# Side-chain replacements in a nanobody against DinB

The nanobody covered a surface of damage-inducible protein DinB made up of two helical stretches and neighboring loops, where charged side chains lay among alanines, valines and prolines.

Target sequence: MIDGACVRLLARYNRWQNQNIVGTAATLAEAERRRDRGAFFGSIHGTLSHLVWADGMWTSRLVPDAPRPPGGVAESATLYPDWDDLVARRAVLDERLVAFADAIDDGWLTGDLVWFSGAAGRELRQPRWRTILHVFNHQTHHRGQVHAMLTQAGARPGDTDLMLMPE

Starting nanobody sequence: QVQLQESGGGLVQAGGSLRLSCAASGRTFRILIMGWYRQAPGKERELVATIYRGGVADYADSVRGRFTIARDNAKNTVYLQMNSLNPEDTAVYYCNALRKIGPGYNFKDYWGQGTQVTVSS

A model of the two together, with the target as the first chain:
């Protein structure tokens, strides 16, 4: 089980790394961000669009009254076609996740989340701490794909080691 | 600088409808996300709906299917159509805009003064 302190740390690490990845991607021309590089979601932009959609969907399940994005996995890579709008959405989600992490306690984390999973095609039930762990693990997974595409494009992302996070 | 002016609030009976408007003025071309929040007495402010420049909208579950957010780019105005209102929708409704103020994660929130919506039973 991960506790509230772990969730607070992971939320801040996630924000720091999204600033790193998005800031690096912003140094590329738009065409380079959209170029299909063979990633699961094709491009840097498509992978980041999927991440924004997925985090929006998870926060709608975990955070009371958080808004839910439209569409499903199939639409996610193309849902947010404008770069500046995508970055703004990423920033809002990062701050929402930090605020959420600061508000929860360990008792809440052991309770169940019940939701409809588009991927499974059915209702699922899991402890909230496992679903939150998945959110941060999923973010790191796809940021790894973006990091690889950035270096292939000649960009140089910053540090990724958690122990180097400022503050 | 961005100024936001809400209008359209008022008193309505349960089951009724209202349409809120929020007109933005100033540096509106850098406004990327607009939205509506609400705050009932004794409660925290909560998000109701957001819409970004390209028209993709998100809704809180408590209003999904009853409320519709829309944006009129020609008037720099965002609307909230509120249908099937119930007393739990009673709150001050605030317009919000997120403007890009620099490269990277450099954004600033702007808020309107709020408009009261009261739903009587």
């Amino acid at each position: 089980m991960i506790d509230g302190a772990c969730v607070r740390l992971l939320a801040r690490y996630n924000r720091w790394q999204n600033q790193n990845i998005v800031g690096t991607a912003a140094t590329l021309a738009e065409a380079e961000r959209r170029r299909d590089r063979g990633a699961f979601f094709g491009s840097i932009h498509g992978t980041l669009s999927h991440l924004v959609w997925a985090d929006g969907m998870w926060t709608s399940r975990l955070v009371p009254d958080a808004p839910r994005p439209p569409g499903g996995v199939a639409e996610s890579a193309t849902l947010y076609p404008d770069w500046d709008d995508l970055v703004a959405r990423r920033a809002v989600l990062d701050e929402r996740l930090v605020a959420f992490a600061d508000a929860i306690d360990d008792g809440w984390l052991t309770g169940d989340l019940v939701w409809f999973s588009g991927a499974a095609g059915r209702e699922l039930r899991q402890p909230r701490w496992r679903t939150i762990l998945h959110v941060f693990n999923h973010q790191t997974h796809h940021r790894g794909q973006v990091h690889a595409m950035l270096t292939q494009a000649g960009a140089r992302p910053g540090d990724t080691d958690l122990m180097l996070m400022p503050e | 600088q961005v100024q936001l002016q809400e209008s359209g609030g008022g008193l309505v009976q349960a089951g009724g409808s209202l349409r809120l408007s929020c007109a933005a003025s100033g540096r509106t071309f850098r406004i990327l996300i607009m939205g509506w929040y609400r705050q009932a007495p004794g409660k925290e402010r909560e998000l109701v709906a957001t819409i970004y420049r390209g028209g993709v909208a998100d809704y809180a579950d408590s209003v999904r299917g009853r409320f519709t957010i829309a944006r009129d780019n020609a008037k720099n105005t965002v609307y909230l159509q509120m249908n099937s209102l119930n007393p739990e929708d009673t709150a001050v409704y605030y317009c919000n805009a997120l403007r890009k103020i620099g490269p990277g994660y450099n954004f600033k929130d702007y808020w309107g003064q709020g408009t009261q919506v009261t739903v009587s039973s």

Residues are numbered sequentially along each chain, without an antibody numbering scheme. All structures and statements about binding here came from computation, not experiment. Each design made replacements in the nanobody and was compared with the baseline, the best design up to that point.

## 1. R53N and D58Y

The CDR2 replacements R53N and D58Y were predicted to be severely damaging. In the baseline, R53 formed salt bridges with target D82 and D85, and D58 with target R89. The variant could not be placed reliably, possibly because neutral side chains removed this charge pairing, and it was discarded.

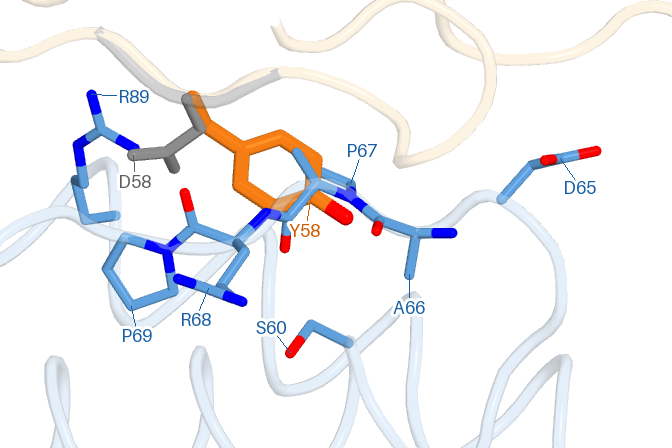
D58Y overlaid on the baseline pose near target P67, R68 and R89, with the old side chain gray, the new one orange and target residues blue. Only one of the repeated predictions is pictured each time, with dashes for its possible hydrogen bonds; some don't hold up in repeat predictions, and the text doesn't count them.

## 2. I33F and D58R

Combining I33F in CDR1 with D58R ranked far lower, and neither was kept. I33 had rested against target A88, where phenylalanine may have been too bulky, while arginine at 58 would have faced the like charge of target R89. No dependable complex emerged to check either idea.

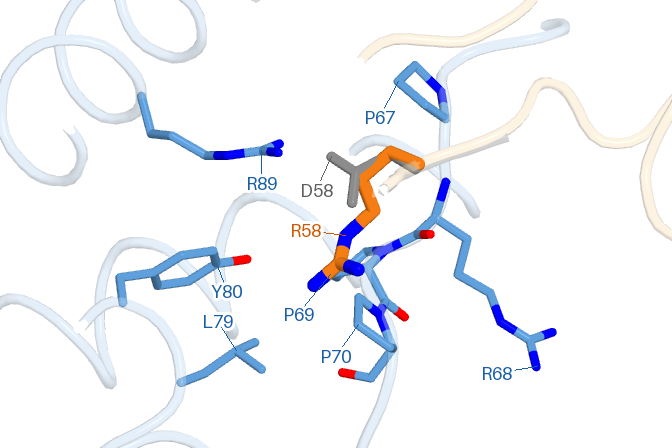
D58R overlaid on the baseline pose beside target R68, Y80 and R89.

## 3. I33W and R53Y

The calculation strongly disfavored I33W with R53Y, so the baseline stood. Tryptophan added bulk where I33 met target A88, and tyrosine lacked the charge that had paired R53 with target D82 and D85. Either could explain why the binding mode became uncertain.

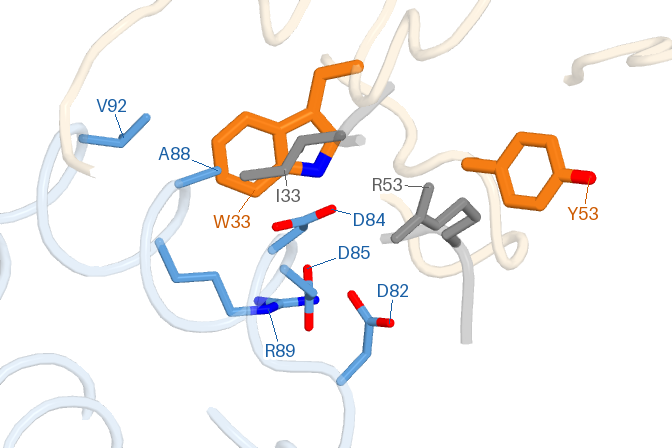
I33W and R53Y with target D82, D85, A88 and R89.

## 4. D58Y and Y59L

D58Y and Y59L, adjacent in CDR2, produced a large predicted loss and were dropped. Y59 had hydrogen-bonded to target R68 through backbone atoms, which leucine also has. That made removal of the charge facing target R89 the simpler explanation, although the new contacts could not be established.

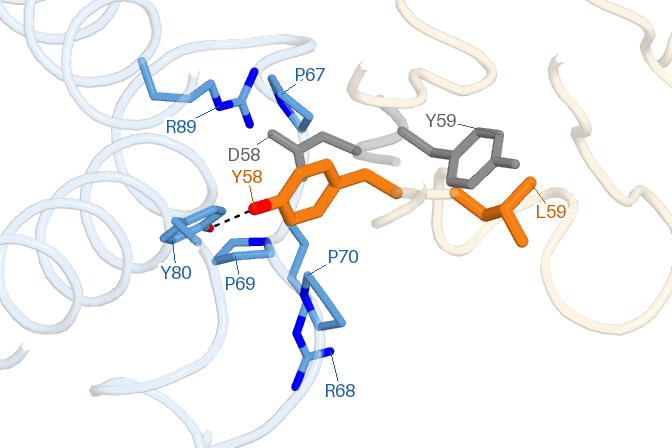
D58Y and Y59L near target P67, R68 and R89.

## 5. R53N and L98N

With R53N and the CDR3 replacement L98N, the design ranked far worse and was set aside. Asparagine could not reproduce the salt bridges from R53 to target D82 and D85, whereas L98 had only grazed target A88 and V92. Leucine might also have supported its own loop, and no trustworthy arrangement was found.

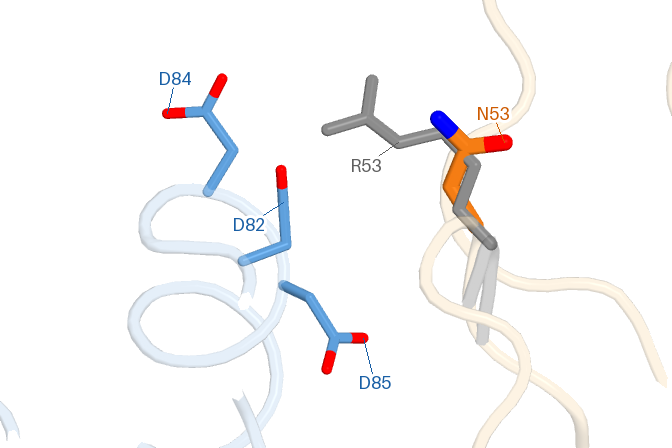
R53N beside target D82, D84 and D85.

## 6. A57V and Y105K

A57V in CDR2 and Y105K in CDR3 were together heavily disfavored, leaving the baseline unchanged. A57 had scarcely reached target P70, but Y105 lay against target N18, Q19, V22, V87 and A91 and hydrogen-bonded to D94. Flexible lysine probably substituted poorly for that broad ring, and the nanobody's placement was unresolved.

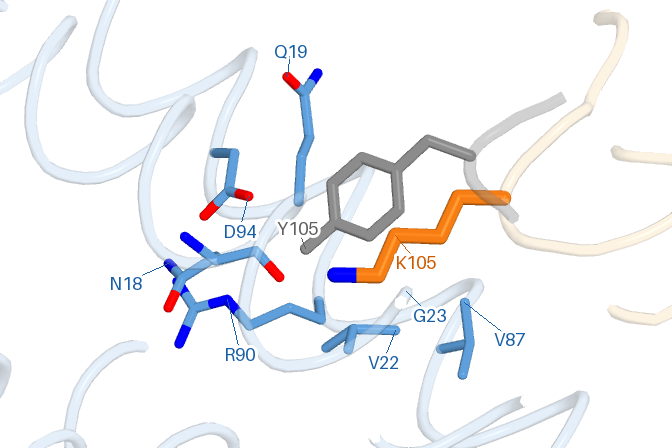
Y105K overlaid on the baseline pose among target N18, Q19, V22, V87 and D94.

## 7. V56L and F107L

A steep predicted loss followed V56L in CDR2 with F107L in CDR3, and both were rejected. V56 had contacted target P70 and L79, while F107 covered target V87, A88 and A91. Both positions stayed hydrophobic, yet no reliable complex resulted, suggesting that shape mattered at one or both.

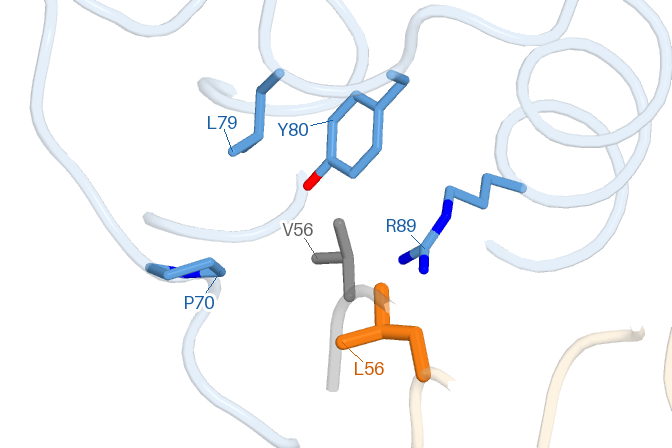
V56L with target P70, L79, Y80 and R89.

## 8. V56A and F107K

V56A and F107K ranked far below the baseline, which was retained. Alanine offered less surface to target P70 and L79, and lysine brought a charge to the nonpolar patch around target A88. Both were plausible costs, but the modelled complex was too uncertain to inspect.

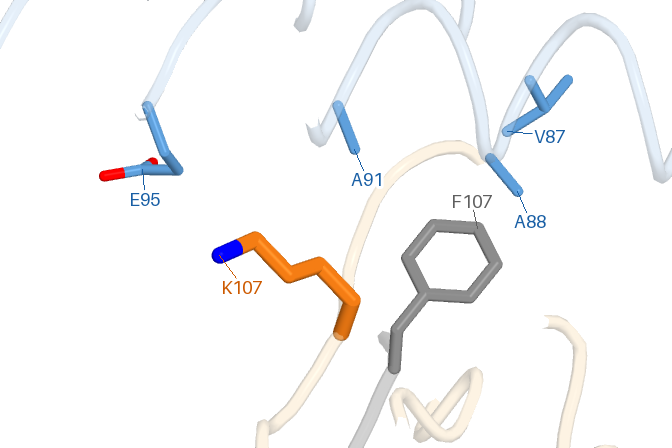
F107K near target V87, A88, A91 and E95.

## 9. Y59Q and G104T

Pairing Y59Q with G104T in CDR3 was predicted to be highly damaging, and neither advanced. Y59 had bonded to target R68 through its backbone, and G104 only brushed target V87. These contacts did not explain why the variant lacked a well-defined binding mode.

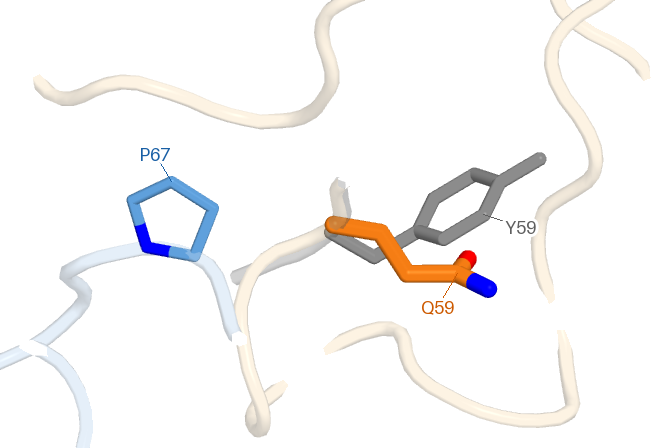
Y59Q beside target P67.

## 10. D58E and N106E

D58E with N106E in CDR3 was predicted to be tolerated, ranking about level with the baseline without displacing it. Glutamate preserved the salt bridge to target R89 and the packing against P67 and R68, and also reached P69. Position 106 had no persistent target contact before or after. Conserving the acid at 58 probably helped maintain the interface.

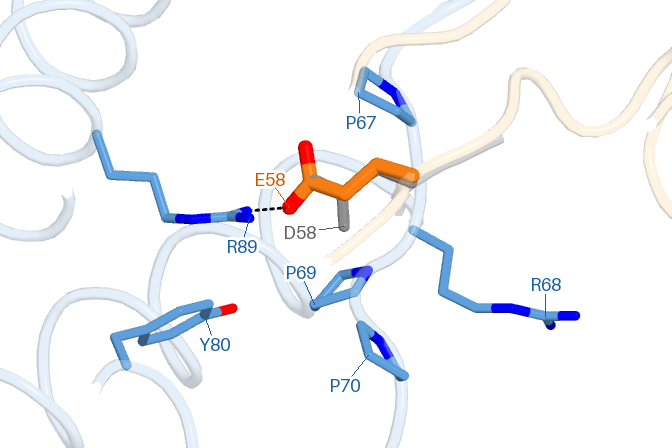
D58E with target P67, R68, P69 and R89.

## 11. L32R and R53K

L32R in CDR1 together with R53K was predicted to be advantageous, and this design became the baseline. R32 kept leucine's packing against target D84 and A88 and took over the salt bridges to D82 and D85, while K53 made only marginal contact with D85. Arginine thus appeared to suit position 32, supplying both an aliphatic stem and a charged tip.

Elsewhere, nanobody D61 and S62 gained backbone hydrogen bonds to target D65, nanobody Y52 reached target A88, and nanobody V56 lost its packing against target P70. The gain could not be assigned to either replacement alone.

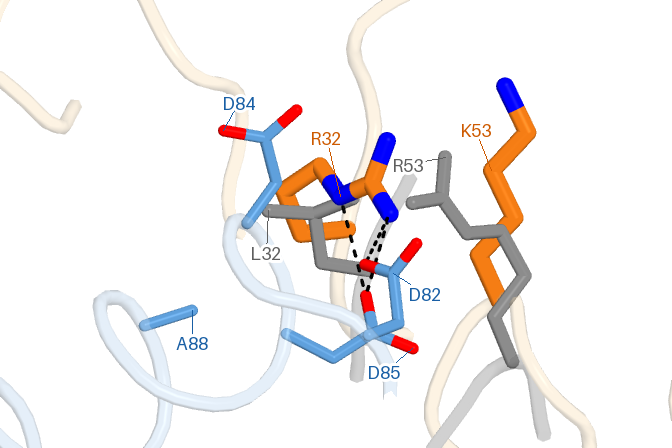
L32R and R53K with target D82, D84, D85 and A88.

## 12. D58E and G104R

Adding D58E and G104R ranked lower than the new baseline, so neither was adopted. Like aspartate, E58 contacted target P67 and paired with R89. R104 packed against target G23 and hydrogen-bonded to its backbone, while neighboring nanobody Y105 lost contact with target N18 and gained a bond to the A91 backbone. Replacing glycine may have disturbed CDR3, though this was not tested separately.

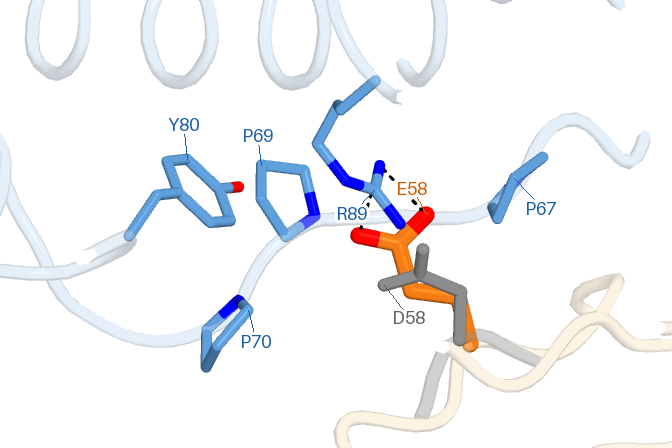
D58E near target P67, Y80 and R89.

## 13. Y105F and F107I

The CDR3 pair Y105F and F107I was strongly disfavored and was not kept. Phenylalanine lacked the hydroxyl with which Y105 could bond to target D94, and isoleucine removed the flat ring over target V87, A88 and A91. Either loss might account for the absence of a credible complex.

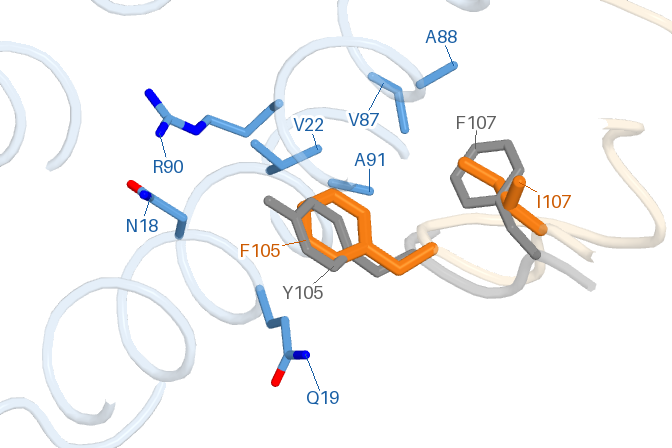
Y105F and F107I among target N18, V22, V87, A88 and A91.

## 14. G104Y and Y105M

G104Y with Y105M ranked far worse, and the baseline held. Methionine offered neither the ring that had lain across the target's helical residues nor a hydroxyl for target D94. Tyrosine at 104, where glycine had skimmed target V87, may also have constrained the loop. The new geometry remained undetermined.

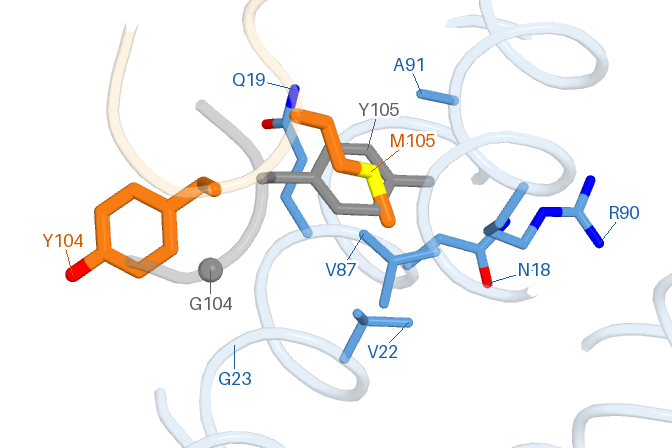
G104Y and Y105M near target Q19, V22, G23 and V87.

## 15. Y52T and D58E

The CDR2 replacements Y52T and D58E gave a large predicted gain, and both entered the baseline. Y52 had packed against target D85, A88 and R89. Threonine gave up A88 but kept the others and hydrogen-bonded to D85. E58 retained the salt bridge to target R89, extended its packing from P67 to R68, P69 and R89, and hydrogen-bonded to Y80.

Nanobody I33 and T50 also gained contacts with target R89, although nanobody D61 and S62 lost their hydrogen bonds to target D65. Since D58E had brought no gain in earlier pairings, the smaller residue at 52 may have let CDR2 settle more closely around R89. Y52T was never tested alone, however.

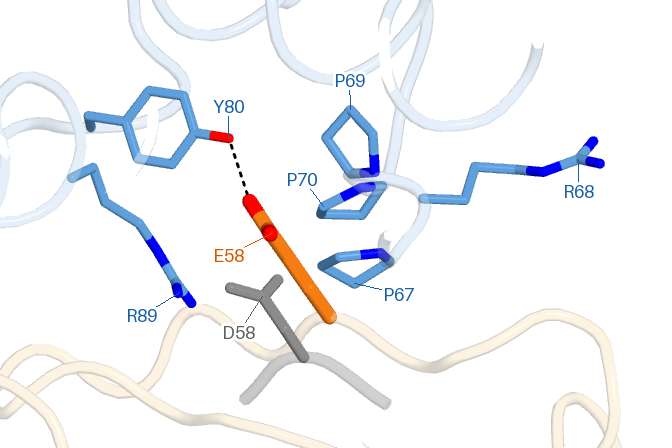
D58E among target P67, R68, P69, Y80 and R89.

## 16. K53R and A57F

K53R and A57F left the ranking essentially unchanged and were not carried forward. The restored arginine stayed at the fringe of target D85, perhaps because nanobody R32 already engaged that acidic patch. F57 made fuller contact with target P70 than alanine had, but nanobody E58 lost its hydrogen bond to target Y80, and these effects may have cancelled.

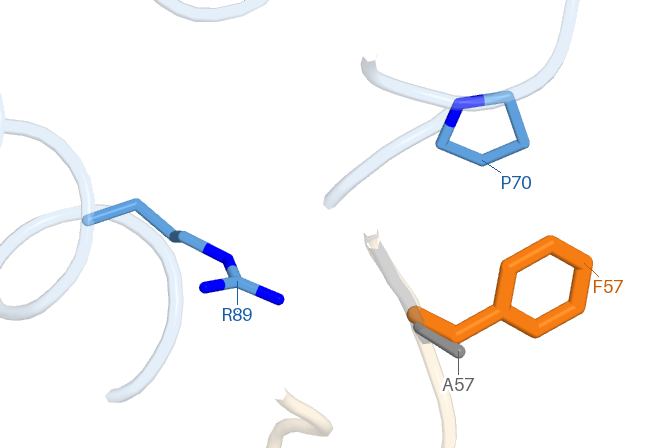
A57F beside target P70 and R89.

## 17. L98G and Y105H

L98G and Y105H in CDR3 incurred a large predicted loss and were discarded. Histidine's smaller ring may have been unable to span the target surface from N18 to D94 as tyrosine did. Glycine removed slight contacts with target A88 and V92 and could have loosened the loop. No convincing bound arrangement was obtained.

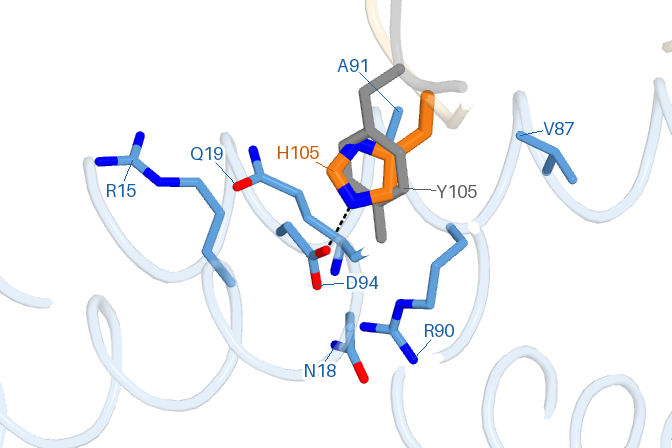
Y105H with target N18, Q19, V87, R90 and D94.

## The final design and what the predictions favored

Design 15 was the best overall. It carried L32R, Y52T, R53K and D58E, ranked far higher than the starting nanobody, and had a confidently predicted interface.

Final sequence: QVQLQESGGGLVQAGGSLRLSCAASGRTFRIRIMGWYRQAPGKERELVATITKGGVAEYADSVRGRFTIARDNAKNTVYLQMNSLNPEDTAVYYCNALRKIGPGYNFKDYWGQGTQVTVSS

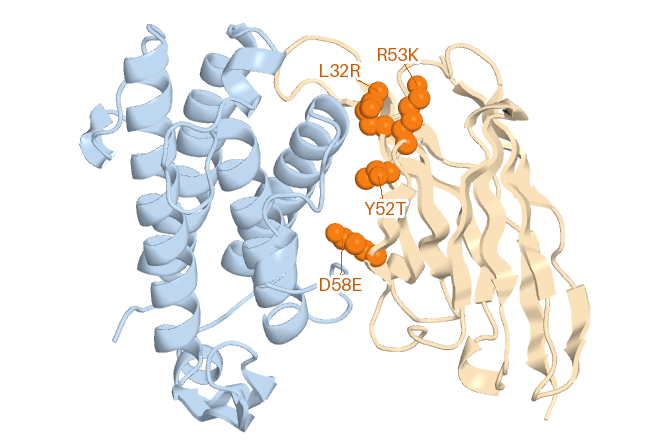
The final complex, with DinB pale blue, the nanobody pale orange and the side chains from L32R, Y52T, R53K and D58E as orange spheres.

The predictions favored positive charge facing the target's acidic patch, with nanobody R32 pairing with D82 and D85, and nanobody K100 with D84. Around target R89, they favored an acid at 58 and a small polar residue at 52, best as glutamate and threonine together. Nanobody V56 and the backbone of Y59 held the adjacent target loops. On the helical surface around target V87 and A91, the preferred side chains were aromatic: F107, and Y105 with its hydrogen bond to target D94.

The calculations argued against leaving the acidic patch without an arginine partner, placing tyrosine or arginine at 58, enlarging I33 to an aromatic residue, or replacing Y105 or F107. Designs altering V56, Y59, L98 or G104 also ranked lower. Because every replacement was made in a pair, these preferences applied most securely to the combinations tested.